# Fitting a minibinder to the C-terminal helix of a Spirosoma peptidase

A phenylalanine sits near the end of the last helix in our target, the peptidase M15 from Spirosoma (possibly one domain of the full protein). An 84-residue helical minibinder gathers its side chains around that ring. All structures and binding outcomes here come from computation, and none from experiment.

The target: MSDLSNVNWRKTQPLVKYVQELVPDYFPVIPKNHPAGRGVGGYVNRTTHTGGFSAHAEGRAADIYLDAYDLEQLRIGNALMDGFIEYSRNLGVDHIIWNGQIWSLTKGGPRPYTGGNGPHTNHVHVAFTRAGSQSKNAYLKQMLDEITLSLTISEIGYAFGHIF

The starting binder: SSDEILKELIENVKEFFAAAARSKDDDKAYEEALELKDKILEYAKYLTKEQKEELKKVFNEQFSKFMAYDPKGSYYIFLRILRR

Folding the sequences together gives this model.
């Protein structure tokens, strides 16, 4: 049981750091740490244009940079969203937004995203609960292995299926 | 003969997965994987139905071994090779 009373909420939390480390190894189109470019973002300052308290302001959210208008990146983004939803209880996912869709712990989904921060066509936004954010979680690797296998089986079948 | 083609294609399949495994870090291995992919696709059409099933079993065995070894990055590896 985590003790959240002593957590420093002004930095990238452990699970988001693990996302920053592991996701680009699986999908090299997403570079690791990219302070001036594309990559996996984490902690940002507490105040946004909307003035709300955001998961990024506590370091509980990751922005996984992908272009929804690039077919290969769209497939990766869709697979990541499906995977995080499937593993949402295991990973402690609070919400995820991608390409006009949101899933959240409280309302489910996927459903159309109508929030003020745009359709999220240039990144997957995944936010974890405070408790979920506090540990590296082996289910992240398991999720990534499963979606990678699924994507790869699809490509193998597309390329070779007709000759067997 | 189609028996000779089958024997060669079985080896080409094994070579394909070996080259694919090295292709991320070795441009020569990447080019080898592309050539082996094309060869398998072209010459499998000369096999009988039974011979295609035998080749399919070898292919699936090699793919399973590839994915069991290290699935990390494999989608990108195959995407580069198979979409070319």
């Amino acid at each position: 049981m985590s003790d959240l009373s002593n957590v420093n909420w002004r930095k990238t939390q452990p699970l988001v750091k693990y996302v920053q480390e592991l996701v680009p190894d699986y999908f090299p189109v997403i570079p690791k740490n990219h302070p001036a470019g594309r990559g996996v973002g984490g902690y940002v300052n507490r105040t946004t244009h909307t003035g709300g308290f955001s998961a990024h302001a506590e370091g509980r959210a990751a922005d996984i940079y992908l272009d929804a208008y690039d077919l290969e990146q769209l497939r990766i983004g869709n697979a990541l969203m499906d995977g995080f939803i499937e593993y949402s209880r295991n990973l402690g996912v609070d919400h995820i937004i991608w390409n006009g869709q949101i899933w959240s712990l409280t309302k489910g989904g996927p459903r159309p995203y109508t929030g003020g921060n745009g359709p999220h066509t240039n990144h997957v936004h995944v936010a974890f609960t405070r408790a979920g954010s506090q540990s590296k979680n082996a289910y992240l690797k398991q999720m990534l292995d499963e979606i990678t296998l699924s994507l790869t089986i699809s490509e193998i079948g597309y390329a070779f299926g007709h000759i067997f | 003969s189609s028996d000779e083609i089958l024997k060669e294609l079985i080896e080409n399949v094994k070579e394909f997965f070996a080259a694919a495994a090295r292709s991320k870090d070795d441009d020569k291995a990447y080019e080898e994987a592309l050539e082996l992919k094309d060869k398998i696709l072209e010459y499998a059409k000369y096999l009988t139905k039974e011979q295609k099933e035998e080749l399919k079993k070898v292919f699936n065995e090699q793919f399973s071994k590839f994915m069991a070894y290290d699935p990390k990055g494999s989608y990108y590896i195959f995407l580069r090779i198979l979409r070319r």

That phenylalanine is the target's F160, and the binder meets it with F16, K37, I40, L41, F59 and L82. The binder's third and fourth helices also cover the target's T152 and I156, and the fourth reaches an acidic patch at E72 and E155. Each variant is compared with the parent, the best design so far. Replacements are always in the binder.

## F63->W/K72->A

Predicted affinity decreases sharply with F63->W/K72->A. In the parent, F63 lies against the target's L149, T152, I153 and I156, while K72 rests on its D25 and Y26. The variant has no reliable pose. Tryptophan may crowd the first site, or alanine may leave the second uncovered.

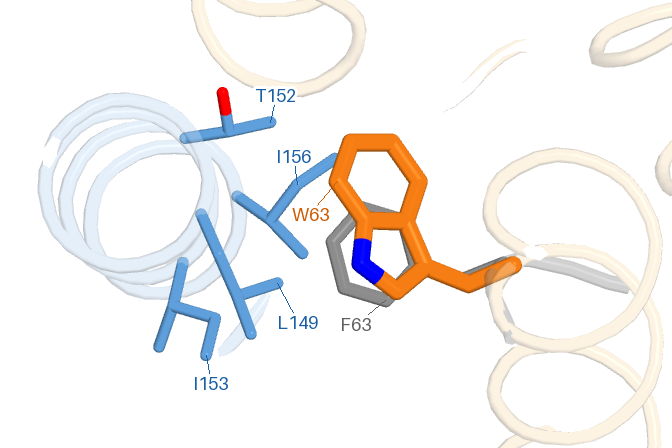
F63->W overlaid on the parent's pose beside L149, T152, I153 and I156, with the old side chain gray, the new one orange and target residues blue. In every panel, a dashed line is a polar contact in that particular model; the text goes by what most predictions agree on, which may be fewer bonds.

## M67->K/F78->M

With M67->K/F78->M, the modelled interaction gets weaker. Position 67 keeps the target's L149 but loses T152, and M78 touches T152 and I156 as the phenylalanine did. A charge beside leucine and a flexible chain replacing a ring could each loosen the packing.

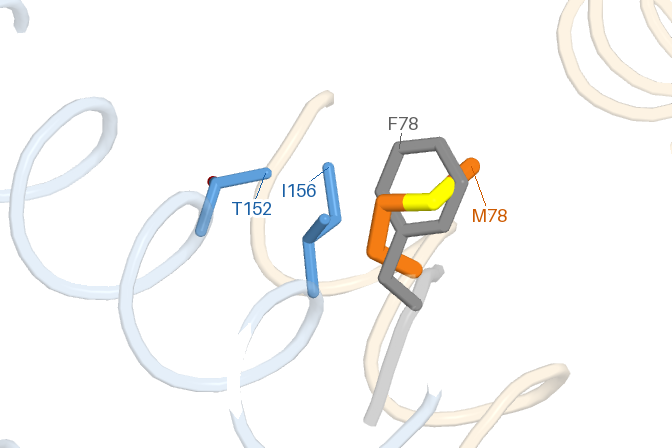
F78->M with the target's T152 and I156.

## E53->F/L82->F

E53->F/L82->F is predicted to be very harmful, and the binder cannot be placed with confidence. E53 has no lasting target contact, whereas L82 fits against the target's E155, I156, A159 and F160. Crowding at 82 is plausible, though an exposed phenylalanine at 53 could also matter.

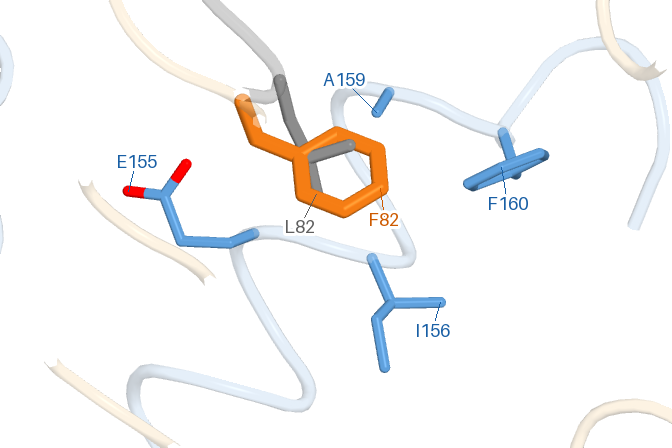
L82->F among the target's E155, I156, A159 and F160.

## L79->G/L82->V

L79->G/L82->V is expected to be a stronger binder, and becomes the parent. L79 lay against the target's E72 and E155, while glycine only grazes E155. V82 keeps E155 and A159 but gives up I156 and F160. Lost contacts hardly explain a gain, but removing leucine from between carboxylates may leave them better hydrated.

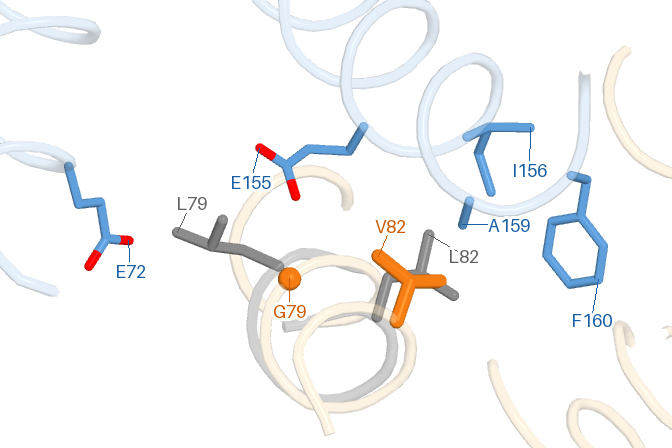
L79->G and L82->V near the target's E72, E155, I156, A159 and F160.

## L41->V/R83->L

The modelled interface deteriorates badly under L41->V/R83->L, leaving no dependable pose. The parent's L41 covers the target's F160 and I163. Its R83 forms a salt bridge with E155, despite the target's positive R75 nearby. Leucine cannot pair with that carboxylate, which may contribute.

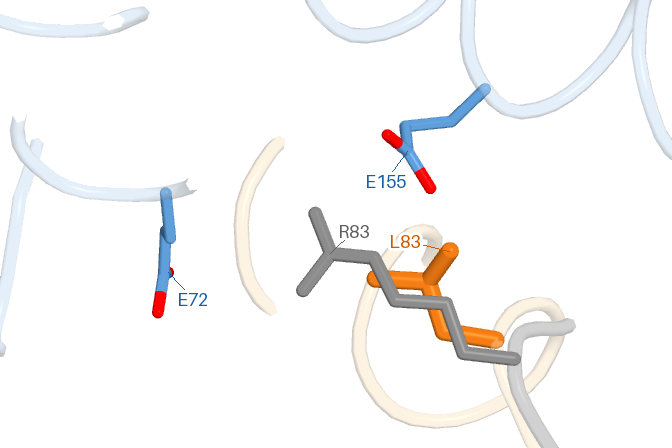
R83->L superimposed on the parent's pose, with the target's E72 and E155.

## K37->M/R83->H

K37->M/R83->H brings a large decrease in predicted affinity. M37 touches the target's F160 just as lysine did. H83 hydrogen-bonds to E155, and both it and the binder's V82 contact Y158, but the salt bridge is gone. A mostly neutral histidine may be a poor substitute for arginine's charge.

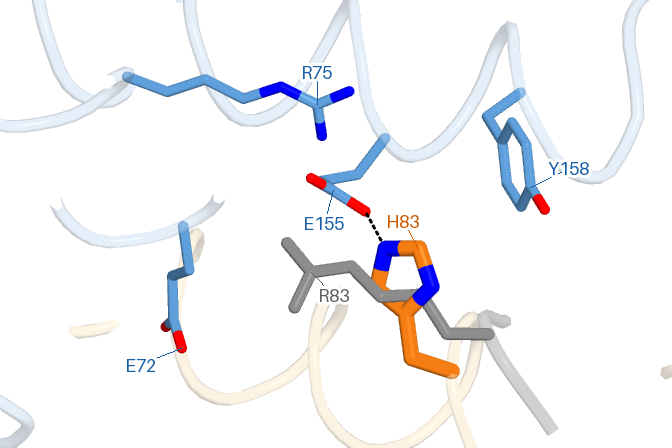
R83->H with the target's E72, R75, E155 and Y158.

## K52->E/Y75->W

For K52->E/Y75->W, the modelled interaction gets much weaker, and the binding geometry is uncertain. K52 only brushes the target's I163 and F164. Y75 nestles against its I76, L151 and E155 and makes a backbone hydrogen bond with T152, an arrangement that a larger ring might disrupt.

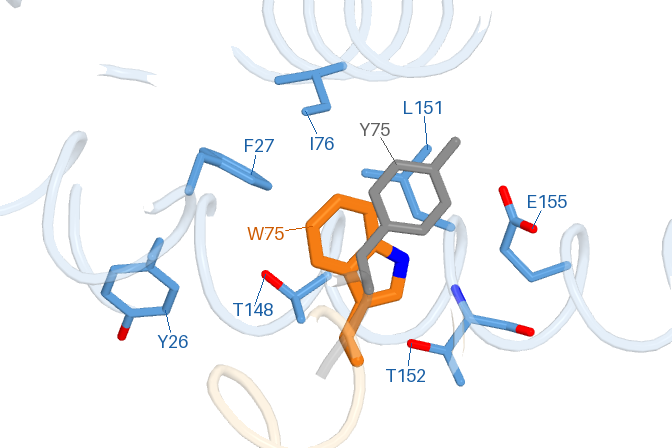
Y75->W amid the target's Y26, F27, I76, T148, L151, T152 and E155.

## L41->I/Y76->K

L41->I/Y76->K is expected to be a far weaker binder. I41 retains the target's F160 and I163. K76 keeps tyrosine's contact with P28, reaches Y26, and forms a salt bridge and a backbone hydrogen bond with D25. The binder's Y75 also gains T148.

Elsewhere, however, the binder's I40 leaves F160, F63 leaves L149, and S74 loses its hydrogen bond to T152. Attractive contacts at the rim may come at the cost of the central fit.

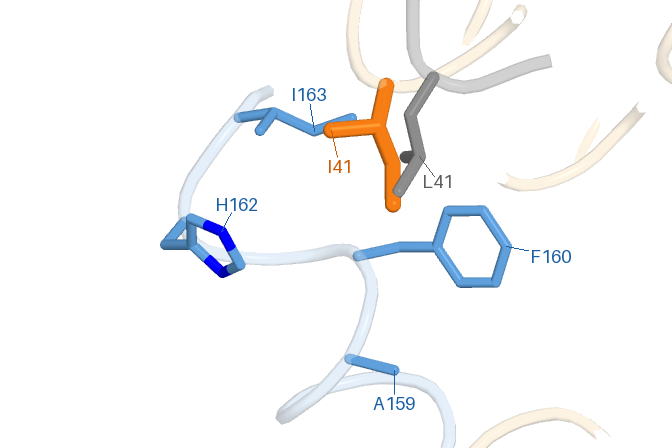
L41->I beside the target's A159, F160, H162 and I163.

## F59->Y/K72->G

Predicted affinity decreases steeply for F59->Y/K72->G, and no convincing pose emerges. F59 sits against the target's I156, F160 and F164, nonpolar surroundings with little to offer a hydroxyl. Glycine at 72 removes the side chain that meets D25 and Y26 and may destabilize the helix.

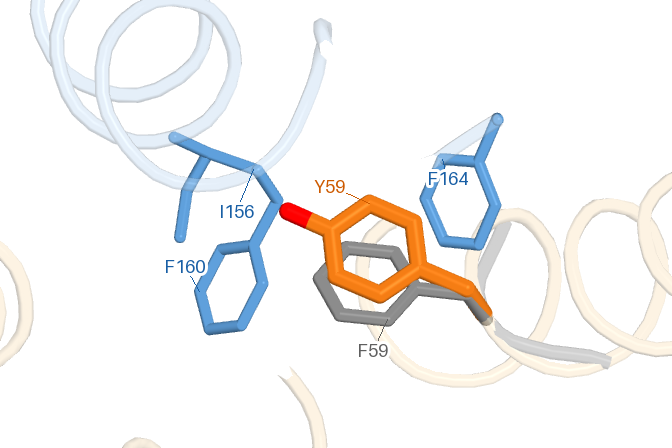
F59->Y laid onto the parent's pose, with the target's I156, F160 and F164.

## F63->L/Y75->L

The pair F63->L/Y75->L is predicted to be severely harmful, with no trustworthy placement. Both rings flank the target's T152, F63 toward I153 and Y75 toward L151. Tryptophan variants at these positions also fare poorly, so ring shape may matter more than hydrophobicity alone.

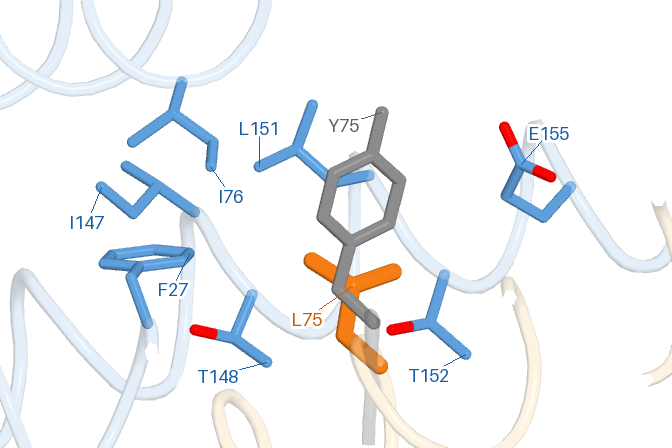
Y75->L overlaid on the parent's pose near the target's F27, I76, I147, T148, L151, T152 and E155.

## L41->V/F59->L

With L41->V/F59->L, the modelled interface deteriorates greatly and the pose is unresolved. Both replacements shrink side chains that meet the target's F160. Leucine at 59 may be too small to span I156 through F164.

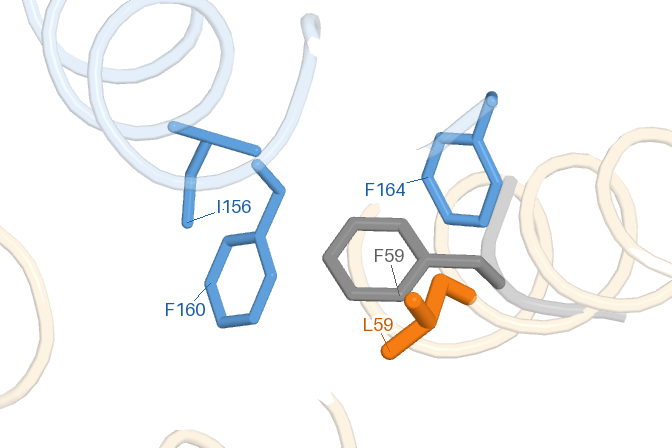
F59->L superimposed on the parent's pose beside the target's I156, F160 and F164.

## P71->L/G79->S

Predicted affinity increases with P71->L/G79->S, which becomes the parent. L71 keeps proline's contact with the target's D145 and adds T148. S79 hydrogen-bonds to E72 and rests against E155, where glycine offered almost nothing. The binder's S74 now packs against T152 and R83 against Y158, though F63 loses L149. Longer reach at 71 and a hydroxyl facing the acids could both help.

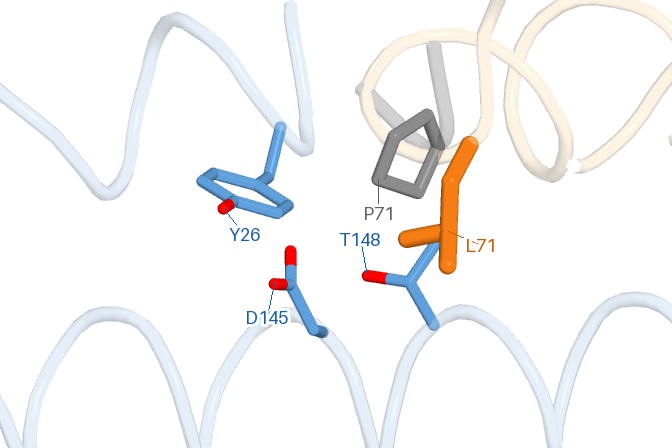
P71->L with the target's Y26, D145 and T148.

## I40->L/K72->P

I40->L/K72->P makes the modelled interaction much weaker, with no credible pose. I40 borders the target's F160, and leucine branches differently. Proline replaces the lysine that reaches D25 and Y26, and it constrains the backbone.

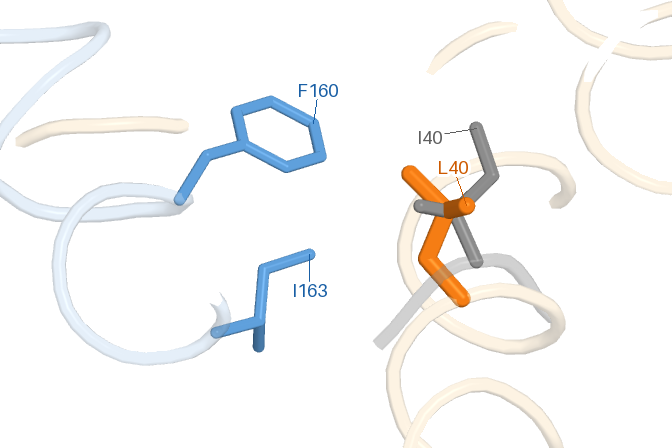
I40->L placed on the parent's pose near the target's F160 and I163.

## M67->I/Y76->Q

The modelled interface deteriorates markedly with M67->I/Y76->Q, and the binder's position is uncertain. Branched isoleucine may not follow the target's L149 and T152 as methionine does. Glutamine removes the ring lying on P28, and aromatic rings generally pair well with proline.

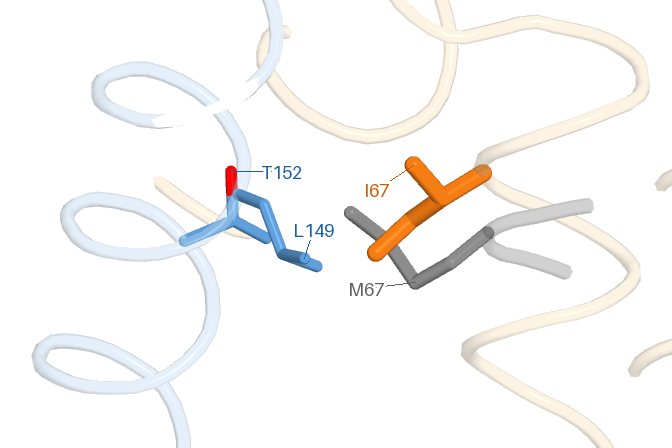
M67->I beside the target's L149 and T152.

## K37->R/K72->P

K37->R/K72->P is expected to be a much weaker binder. R37 still meets the target's F160, but P72 loses D25 and only skims Y26 and T148. The binder's L71 gains L149, while S79 stops packing against E155. These shifts suggest that the fourth helix sits differently.

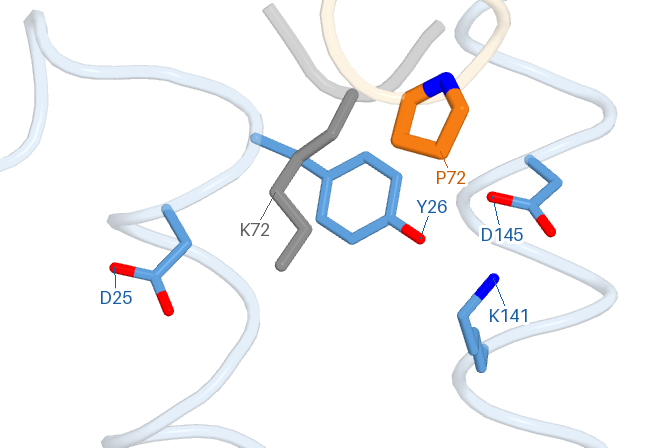
K72->P with the target's D25, Y26, K141 and D145.

## F59->S/S74->A

A large decrease in predicted affinity follows F59->S/S74->A, with no well-defined pose. Serine at 59 probably leaves a gap against the target's I156, F160 and F164. Alanine at 74 lacks the hydroxyl that serine can offer T152.

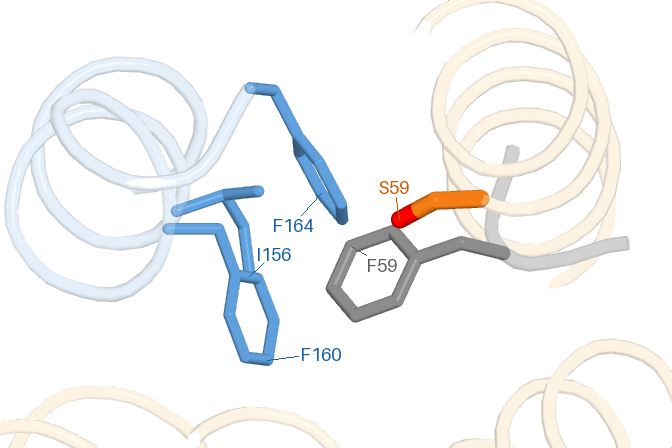
F59->S beside the target's I156, F160 and F164.

## I40->L/Y76->Q

I40->L/Y76->Q is predicted to be highly harmful, and again the binder finds no secure placement. It alters the contacts with the target's F160 and P28. Each replacement has already appeared in a poor variant, but never alone, so the blame cannot be divided.

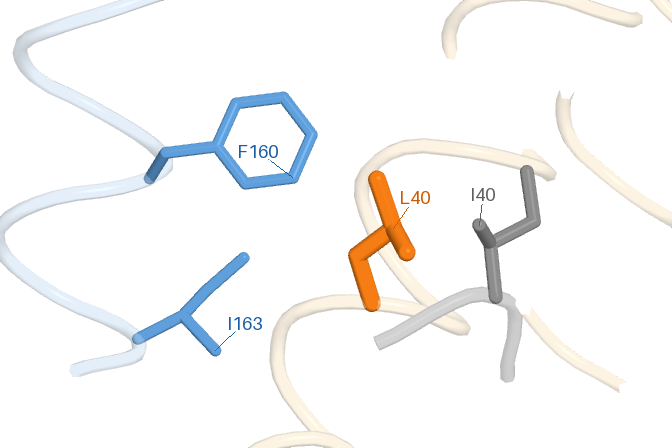
I40->L with the target's F160 and I163.

## L41->A/S79->Y

Predicted affinity is essentially unchanged by L41->A/S79->Y, and the parent stays. A41 keeps the target's I163 but loses F160. Y79 lies against E72 and E155 and hydrogen-bonds to the backbone of E72. The effects may offset each other, but evidently 79 can hold a large side chain and 41 need not always be leucine.

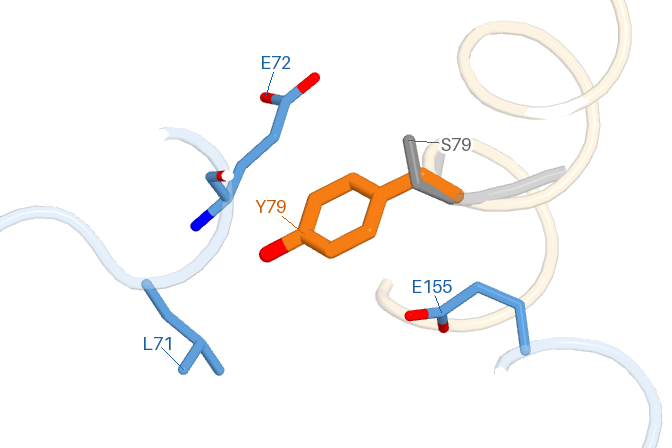
S79->Y near the target's L71, E72 and E155.

## The resulting design

The best design carries P71->L/L79->S/L82->V, with position 79 reached by way of glycine. It has a confidently modelled interface and is expected to be a far stronger binder than the start.

Its sequence: SSDEILKELIENVKEFFAAAARSKDDDKAYEEALELKDKILEYAKYLTKEQKEELKKVFNEQFSKFMAYDLKGSYYIFSRIVRR

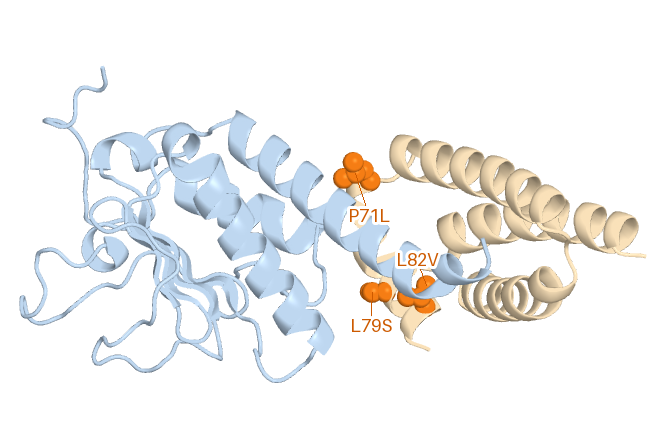
The final complex, with the target pale blue, the binder pale orange and side chains that differ from the start as orange spheres.

## What this target wants

Replacements come in pairs, so preferences at single positions are inferences. The predictions favor hydrophobic cover along the target's last helix: the binder's F59 on I156, F160 and F164, with I40 beside F160, and F63, M67 and F78 around T152. They also favor keeping Y75 against L151, S74 bonded to T152, Y76 on P28 and K72 by D25 and Y26.

At the acidic patch, they favor arginine at 83 to pair with the target's E155, and a hydroxyl-bearing residue at 79 facing E72. Compact valine suits 82, and leucine at 71 extends the contact to T148.

The changes to avoid, by these predictions, are resizing the central aromatic rings, removing the charge at 83, putting a bulky ring at 82, and cutting K72 down to alanine, glycine or proline.